Student: What is the target, and what is its binding site like?

Tutor: It is a YopX protein domain-containing protein from Chryseobacterium. The site is built mostly from strands and loops, with a little helix, and mixes aromatic and aliphatic side chains with charged ones, most of them acidic.

Student: Here is the target sequence: MGLKQPYKIRVSFDDIGHGETAAEEFFYNNEHFNGYLVFDYHPNGTIMYEEEIRNGVVMGWVNEYYDNGIMKREKICVYSIQNSIMFRTFDEDGKETDFGLLISPETYEQYLSEYHLLD

The starting design, a 68-residue minibinder, is this: MTPEEKRRAKALEATQRMLDEVEAIRIEVHDAWRDGILTDDEYKALLRLLRKLVPAIEAVKFRNVPKP

In silico complex, binder last:
């Protein structure tokens, strides 16, 4: 059974602002963005790939979807798309096909608590 | 095909997908760097390509290592 993902607003990557430094930061309405940043859509207009952004940085859920709206892959990232701590994949019927921790179980539990990823 | 041969074939497929994404990034960087200026649109395109590369790398790693 997977973790419950929060409801958050969504903004298209084409509409997002970004910082001018080497640090990857996202802005919306002149503030650090909080919500889901949608990077890509399927040809039928449904969401293909999105990342949760907290205070302008990738933090939380990173989701990929089939074109029928079913979750294909979900993972949790902290501070950067390359810092994944857990992933889960599903088939087109919504059945979990794989699960893995990318860090030690002990550190994973610490990060879940520290970043409040268990809502 | 043996179980080992199937694992090797899947690892080869994952490796090929990773190499395809690296080549796409190489082309994009080459085109963006041609005039020494990185526009906002070019920066965003590179961010998108990074999002394709990271999962491709992750797929290669998991297919080449026995599951826990």
């Amino acid at each position: 059974m997977g973790l419950k993902q929060p409801y958050k607003i969504r903004v298209s990557f084409d509409d997002i602002g970004h910082g001018e430094t080497a640090a990857e930061e996202f802005f919306y309405n002149n503030e650090h963005f909080n919500g889901y940043l949608v990077f890509d859509y399927h040809p039928n207009g449904t969401i293909m790939y999105e990342e949760e952004i907290r205070n302008g940085v990738v933090m939380g859920w990173v989701n990929e979807y089939y074109d029928n709206g079913i979750m294909k892959r979900e993972k949790i990232c902290v501070y950067s798309i390359q810092n994944s701590i857990m992933f889960r994949t599903f088939d087109e019927d919504g059945k979990e096909t794989d699960f893995g921790l990318l860090i030690s179980p002990e550190t994973y539990e610490q990060y879940l608590s520290e970043y409040h990823l268990l809502d | 095909m043996t179980p080992e041969e199937k694992r090797r074939a899947k690892a080869l497929e994952a490796t090929q997908r990773m190499l395809d994404e690296v080549e796409a990034i190489r082309i994009e960087v080459h085109d963006a760097w041609r005039d020494g200026i990185l526009t906002d649109d070019e920066y965003k395109a590179l961010l998108r390509l990074l999002r394709k590369l990271v999962p491709a790398i992750e797929a290669v790693k998991f297919r080449n290592v026995p599951k826990p």

How are its variants judged?

Tutor: All structures and binding effects here are computed, with nothing measured in an experiment. Each variant is made from the best design so far, called the reference, and compared with it.

Student: What does R48E do, in the binder's second helix?

Tutor: The variant is predicted to bind far more weakly. Arg48 forms salt bridges with the target's Asp14 and Asp40, lies against its Phe13 and hydrogen-bonds to the backbone of its Phe39. With glutamate, the binder cannot be placed reliably, plausibly because a negative charge now faces acidic neighbours.

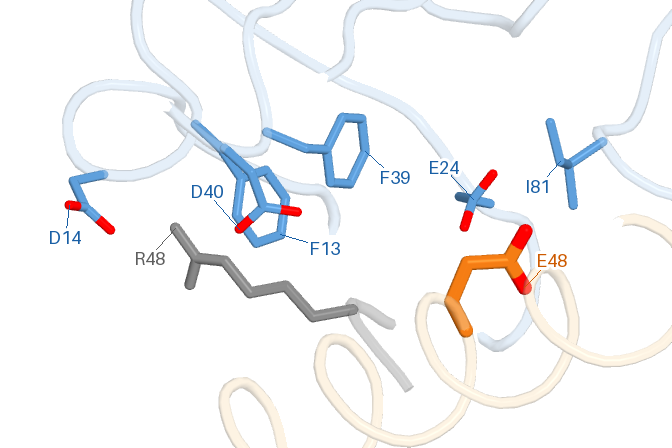
R48E laid onto the earlier design's pose, with the old side chain gray, the new one orange, and target residues including Phe13, Asp14, Phe39 and Asp40 blue. Dashes in these pictures mark polar contacts in a single prediction; some don't hold up in repeat predictions, and the text doesn't count them.

Student: And L47K, next door?

Tutor: It too is predicted to bind much more weakly. Leu47 rests against the target's Phe13 and Phe26, while the lysine variant has no dependable pose. These aromatic rings probably favor a nonpolar partner, since burying a charge is costly.

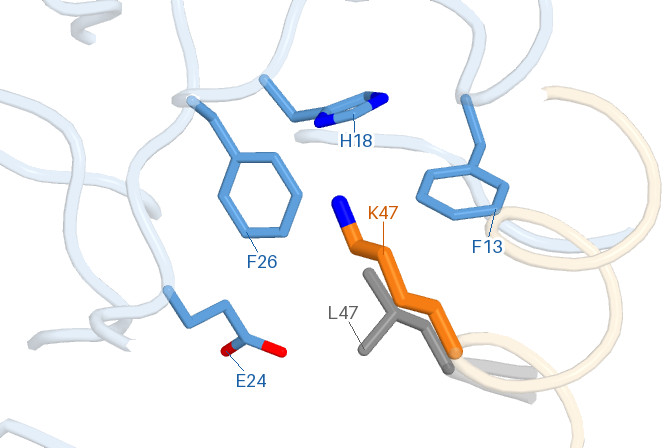
L47K laid onto the earlier design's pose, near target Phe13, His18, Glu24 and Phe26.

Student: What about R8K, in the first helix?

Tutor: Predicted binding is essentially unchanged, so the swap is not kept. Neither arginine nor lysine makes a lasting contact with the target here, and the charge is conserved.

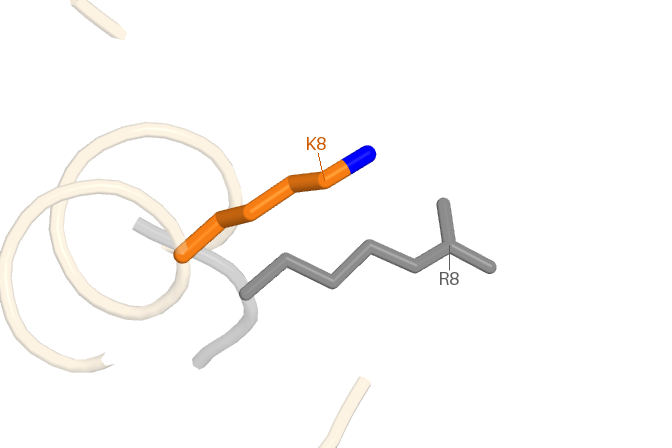
R8K, with no target residue close enough to be drawn.

Student: How does E58F fare, in the second helix?

Tutor: It is predicted to bind about as tightly as the reference, and is not adopted. The binder's Glu58 pairs with the target's Arg73 and Lys75 and hydrogen-bonds to its Ser84. Phenylalanine instead leans on target Arg73, Lys75 and Phe87. Elsewhere, the first helix gains contacts with target Gln82, Asp98 and Leu102, while the binder's Lys44 loses its hydrogen bonds to the target backbone and Arg48 its bridge to target Asp40. The gains and losses may cancel.

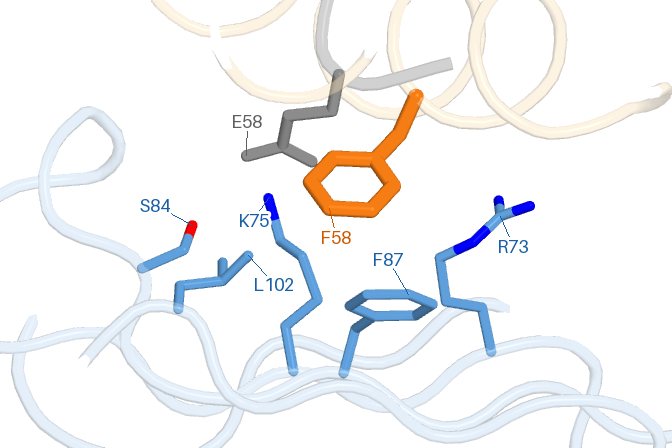
E58F among target Arg73, Lys75, Ser84, Phe87 and Leu102.

Student: What happens with R51K, on the same helix?

Tutor: Binding is predicted to be far weaker. The binder's Arg51 makes salt bridges with the target's Glu24 and Glu51 and nestles against its Phe39, Tyr49 and Ile81. Lysine keeps the charge but yields no trustworthy pose, suggesting that arginine's reach or its broad, flat guanidinium group matters too.

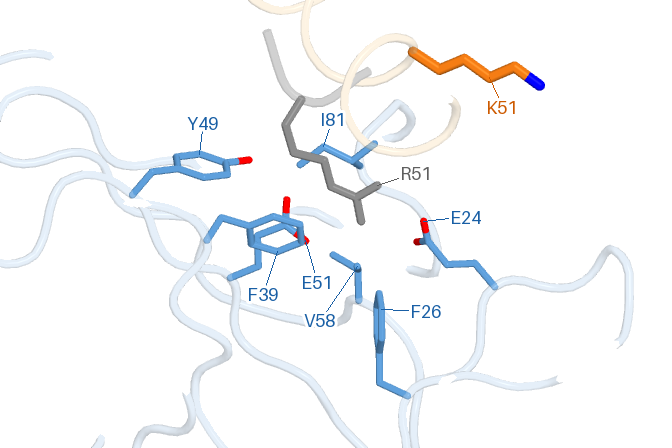
R51K laid onto the earlier design's pose, near target Glu24, Phe39, Tyr49, Glu51 and Ile81.

Student: And R48V?

Tutor: This variant is predicted to bind far more weakly, and its position on the target is uncertain. Valine is short and neutral, so it cannot reproduce arginine's bridges to target Asp14 and Asp40. Losing arginine appears costly even without charge repulsion.

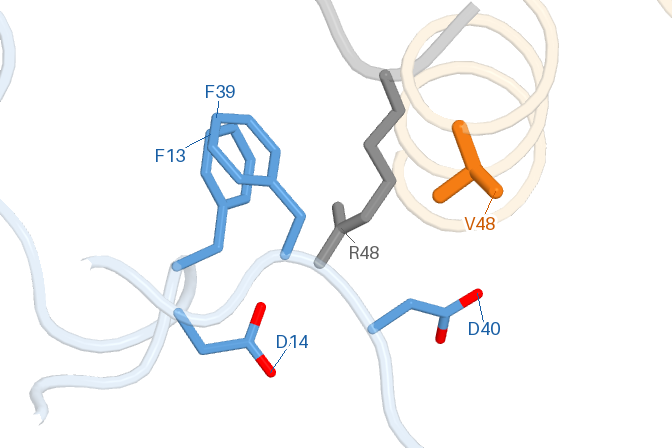
R48V beside target Phe13, Asp14, Phe39 and Asp40.

Student: What does R51L give?

Tutor: Much weaker predicted binding, with no settled pose. Leucine might seem to suit the target's Phe39 and Ile81, but it offers no charge to its Glu24 and Glu51. Hydrophobic contact alone is apparently not enough.

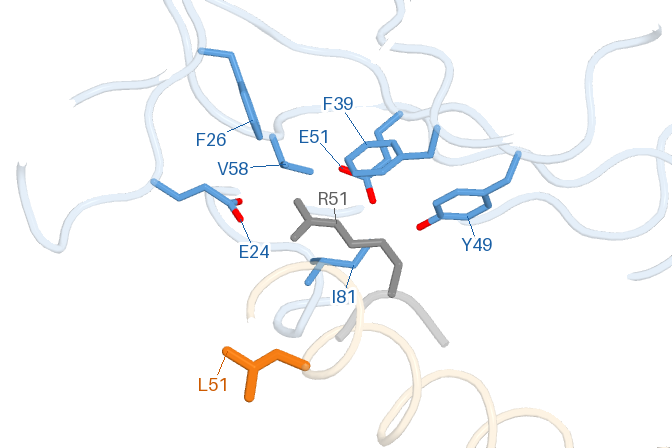
R51L laid onto the earlier design's pose, near target Glu24, Phe39, Glu51 and Ile81.

Student: How about R48I?

Tutor: It is predicted to bind more weakly, though the drop is smaller than with glutamate or valine. Isoleucine also lacks the charge for target Asp14 and Asp40. It might cover target Phe13 better than valine does, but the pose is too uncertain to say.

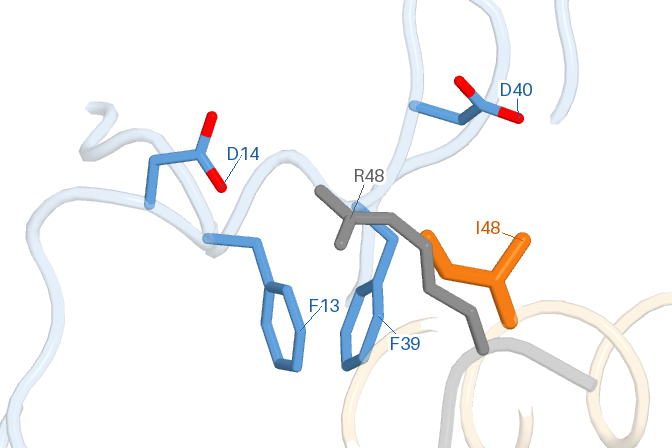
R48I beside target Phe13, Asp14, Phe39 and Asp40.

Student: What is the effect of Y43T, earlier in the second helix?

Tutor: Predicted binding stays about level, and the reference stands. Threonine touches the target's His18, as tyrosine does, and the binder's Leu47 picks up contacts with target Ala23 and Glu24. The large ring seems dispensable here.

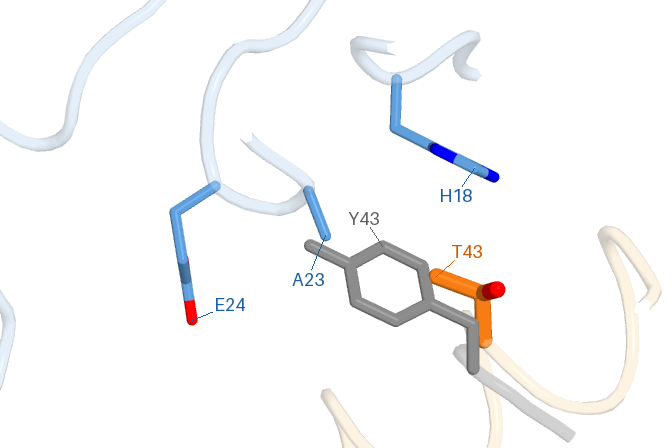
Y43T with target His18, Ala23 and Glu24.

Student: And R51E?

Tutor: That variant is predicted to bind far more weakly, and no clear binding arrangement emerges. An acid replaces the arginine that pairs with target Glu24 and Glu51, likely turning attraction into repulsion.

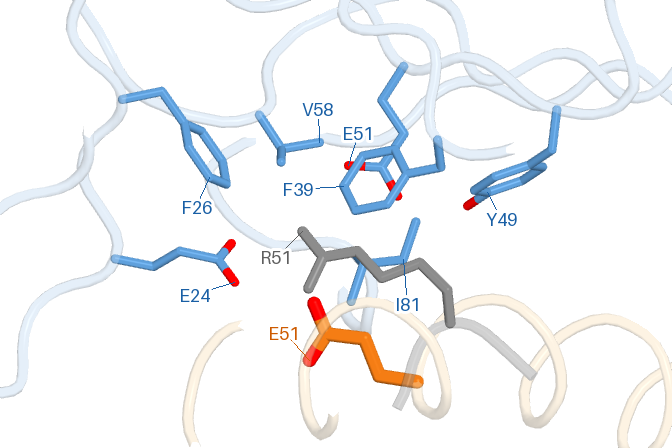
R51E laid onto the earlier design's pose, near target Glu24, Phe39, Tyr49 and Glu51.

Student: What about K44Q, also in the second helix?

Tutor: The prediction is much weaker binding. Lys44 hydrogen-bonds to the backbone of the target's Phe13 and Ile16, and lies along its Phe13 and His18. The glutamine variant cannot be placed with confidence. Glutamine can also donate hydrogen bonds, so the missing ingredient may be lysine's charge or length.

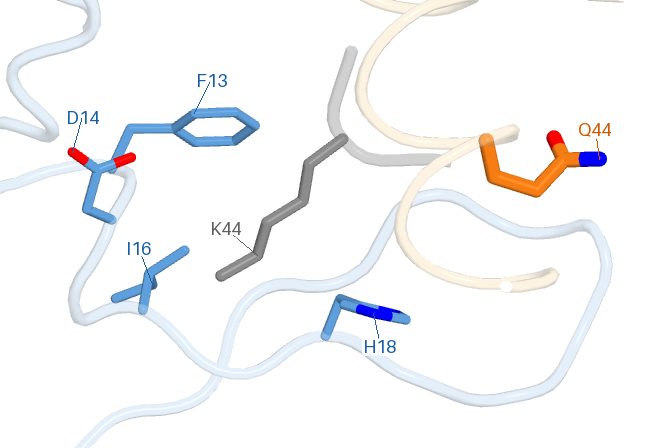
K44Q laid onto the earlier design's pose, near target Phe13, Asp14, Ile16 and His18.

Student: And K44E?

Tutor: It is likewise predicted to bind far more weakly, with an unresolved pose. Glutamate cannot donate lysine's hydrogen bonds and would bring a negative charge near the target's Asp14. Both swaps here fit a preference for a positive side chain.

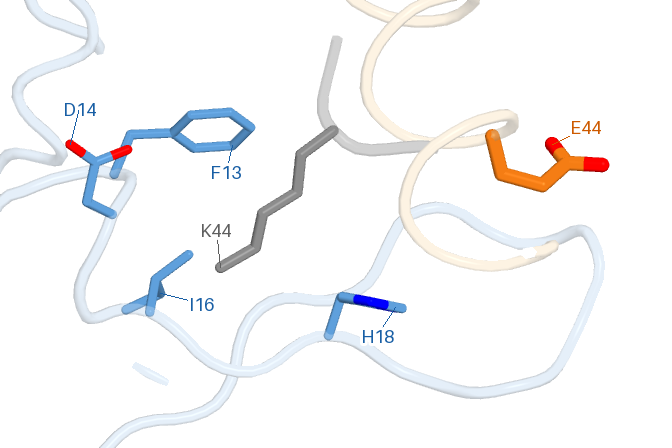
K44E laid onto the earlier design's pose, near target Phe13, Asp14, Ile16 and His18.

Student: How does L47V compare with the reference?

Tutor: It is predicted to bind more weakly, a milder loss than with lysine. Valine stays nonpolar but may be too short to meet the target's Phe13 and Phe26 as leucine does. Without a reliable pose, that remains an inference.

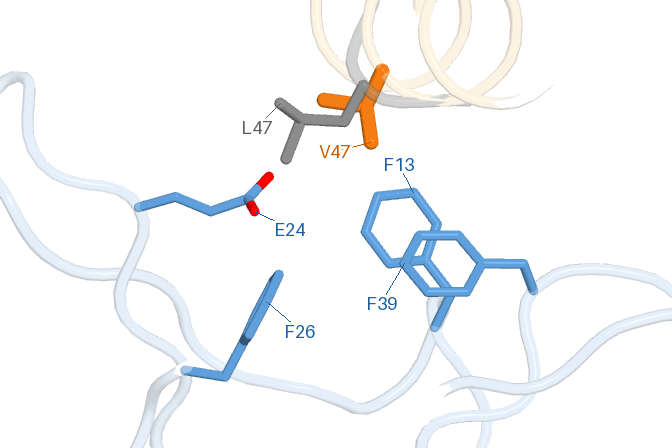
L47V among target Phe13, Glu24, Phe26 and Phe39.

Student: What does H30Y do, in the first helix?

Tutor: This variant is predicted to bind far more tightly and becomes the reference. His30 has no persistent contact with the target. Tyr30 lies across the target's loop at Glu20, Thr21 and Ala22, hydrogen-bonding to the Glu20 backbone. Its longer, hydroxyl-tipped side chain probably spans a gap that histidine cannot.

Other contacts shift too. The binder's Leu19 gains a backbone hydrogen bond with target Gln82, and its Pro55 meets target Tyr49. Its Lys52 replaces Arg48 as the partner of target Asp40. Its Lys44 loses the backbone bonds to target Phe13 and Ile16, so those particular bonds seem not to be essential.

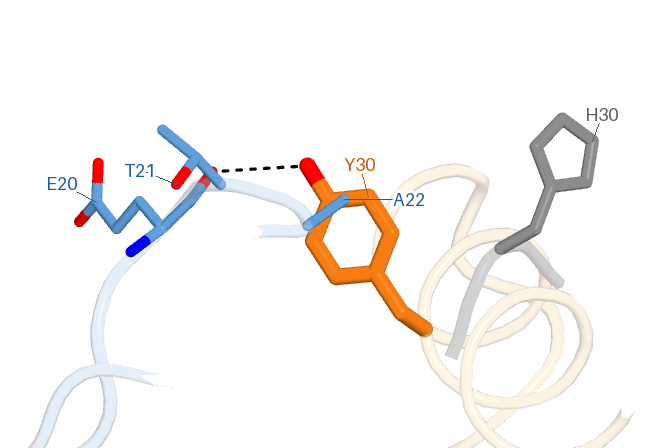
H30Y with the old binder laid onto the new pose, beside target Glu20, Thr21 and Ala22.

Student: With Tyr30 in place, what about F62Y, late in the second helix?

Tutor: It is predicted to bind far more weakly, so Phe62 stays. Either ring sits against the target's Arg73, Lys75, Phe87 and Leu102. Tyrosine adds a hydrogen bond to target Ser84, and the binder's Val54 gains contact with target Ile81, so the contacts do not explain the loss. Stripping water from the hydroxyl may cost more than the new bond returns.

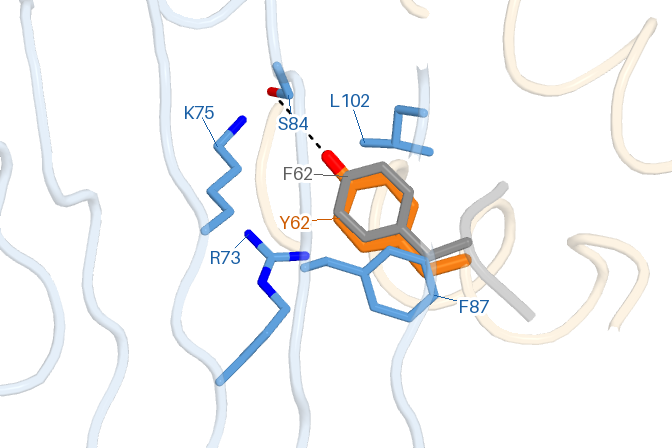
F62Y among target Arg73, Lys75, Ser84, Phe87 and Leu102.

Student: What does R51K do on this reference?

Tutor: Predicted binding is weaker, and arginine is retained. This time lysine has a defined pose, keeping the bridges to target Glu24 and Glu51 and touching its Phe39, Tyr49 and Ile81. The binder gains contacts through Tyr30, Trp33 and Val54, but Pro55 leaves target Tyr49 and Glu58 no longer presses against target Lys75. Since the salt bridges survive, arginine's advantage may lie in its shape.

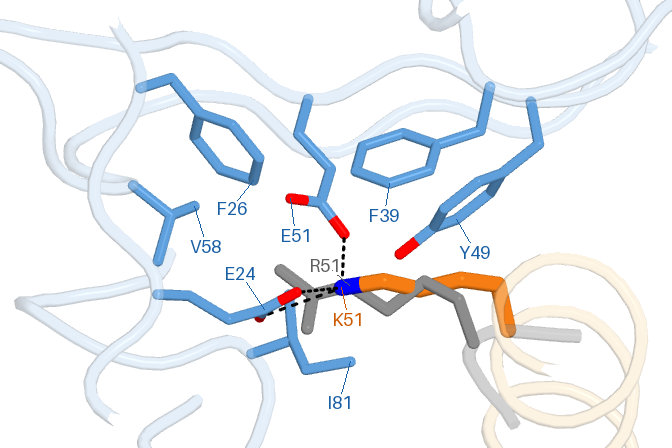
R51K among target Glu24, Phe39, Tyr49, Glu51 and Ile81.

Student: And P55V, within the second helix?

Tutor: It is predicted to bind more tightly, so it joins H30Y in the reference. Valine keeps proline's contact with the target's Tyr49, though a backbone hydrogen bond with target Arg73 disappears. Elsewhere in the binder, Leu19 settles against target Gln82, Lys44 bonds to the backbone of target Asp14, and Arg48 regains target Asp40, while Glu58 loses its packing against target Lys75. Proline lacks the backbone amide hydrogen that a helix uses, so replacing it may let this helix sit better.

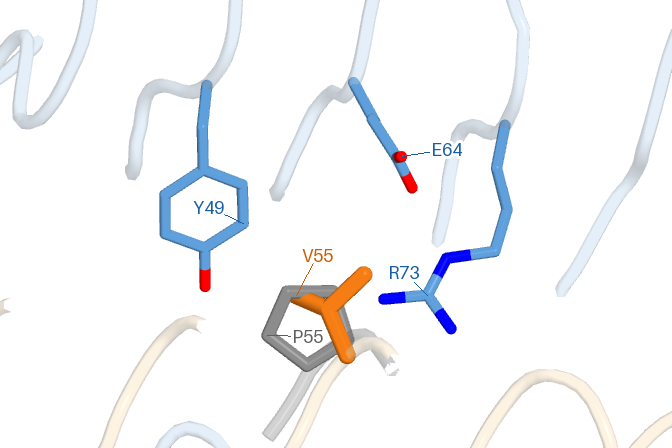
P55V beside target Tyr49, Glu64 and Arg73.

Student: What happens with V55S?

Tutor: Predicted binding is about the same, and Val55 stays. Serine trades the contact with target Tyr49 for a hydrogen bond to target Glu64, and the binder's Glu58 stops resting against target Arg73. That such different side chains do equally well suggests that valine's benefit comes largely from removing proline.

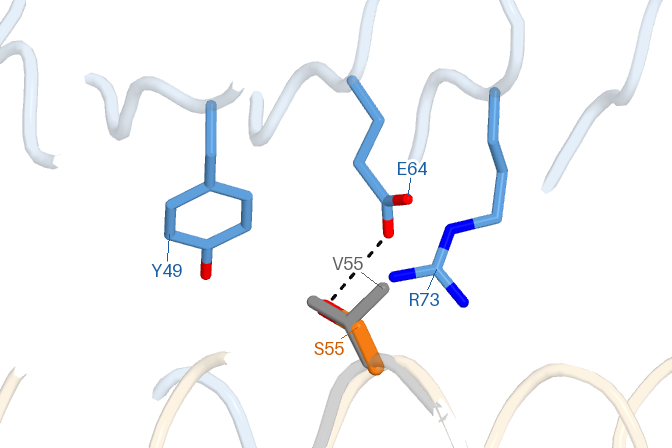
V55S beside target Tyr49, Glu64 and Arg73.

Student: Which design is best overall?

Tutor: H30Y/P55V, which is predicted to bind far more tightly than the starting design. Its sequence is: MTPEEKRRAKALEATQRMLDEVEAIRIEVYDAWRDGILTDDEYKALLRLLRKLVVAIEAVKFRNVPKP

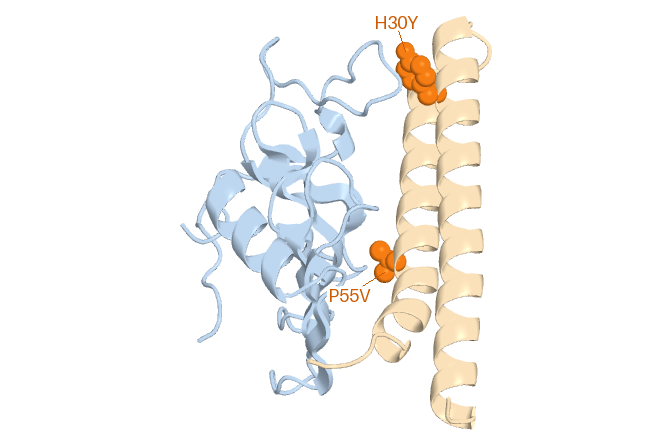
The whole final complex, with the target pale blue, the binder pale orange and the side chains changed by H30Y/P55V as orange spheres.

Student: So what does this target want from a binder?

Tutor: The predictions favor a helix presenting long, positive side chains around a hydrophobic contact. On the binder, that means Arg48 for target Asp14 and Asp40, Arg51 for target Glu24 and Glu51, Lys44 near target Phe13 and Asp14, and Leu47 against target Phe13. They also favor tyrosine at binder position 30 to reach the target's loop from Glu20 to Ala22, phenylalanine at 62 against target Phe87 and Leu102, and valine or serine over proline at 55. Binder positions 8, 43 and 58 tolerate the swaps tried.

They argue against acidic or neutral replacements at 44, 48 and 51, even lysine at 51, a charged or shorter side chain at 47, and an added hydroxyl at 62.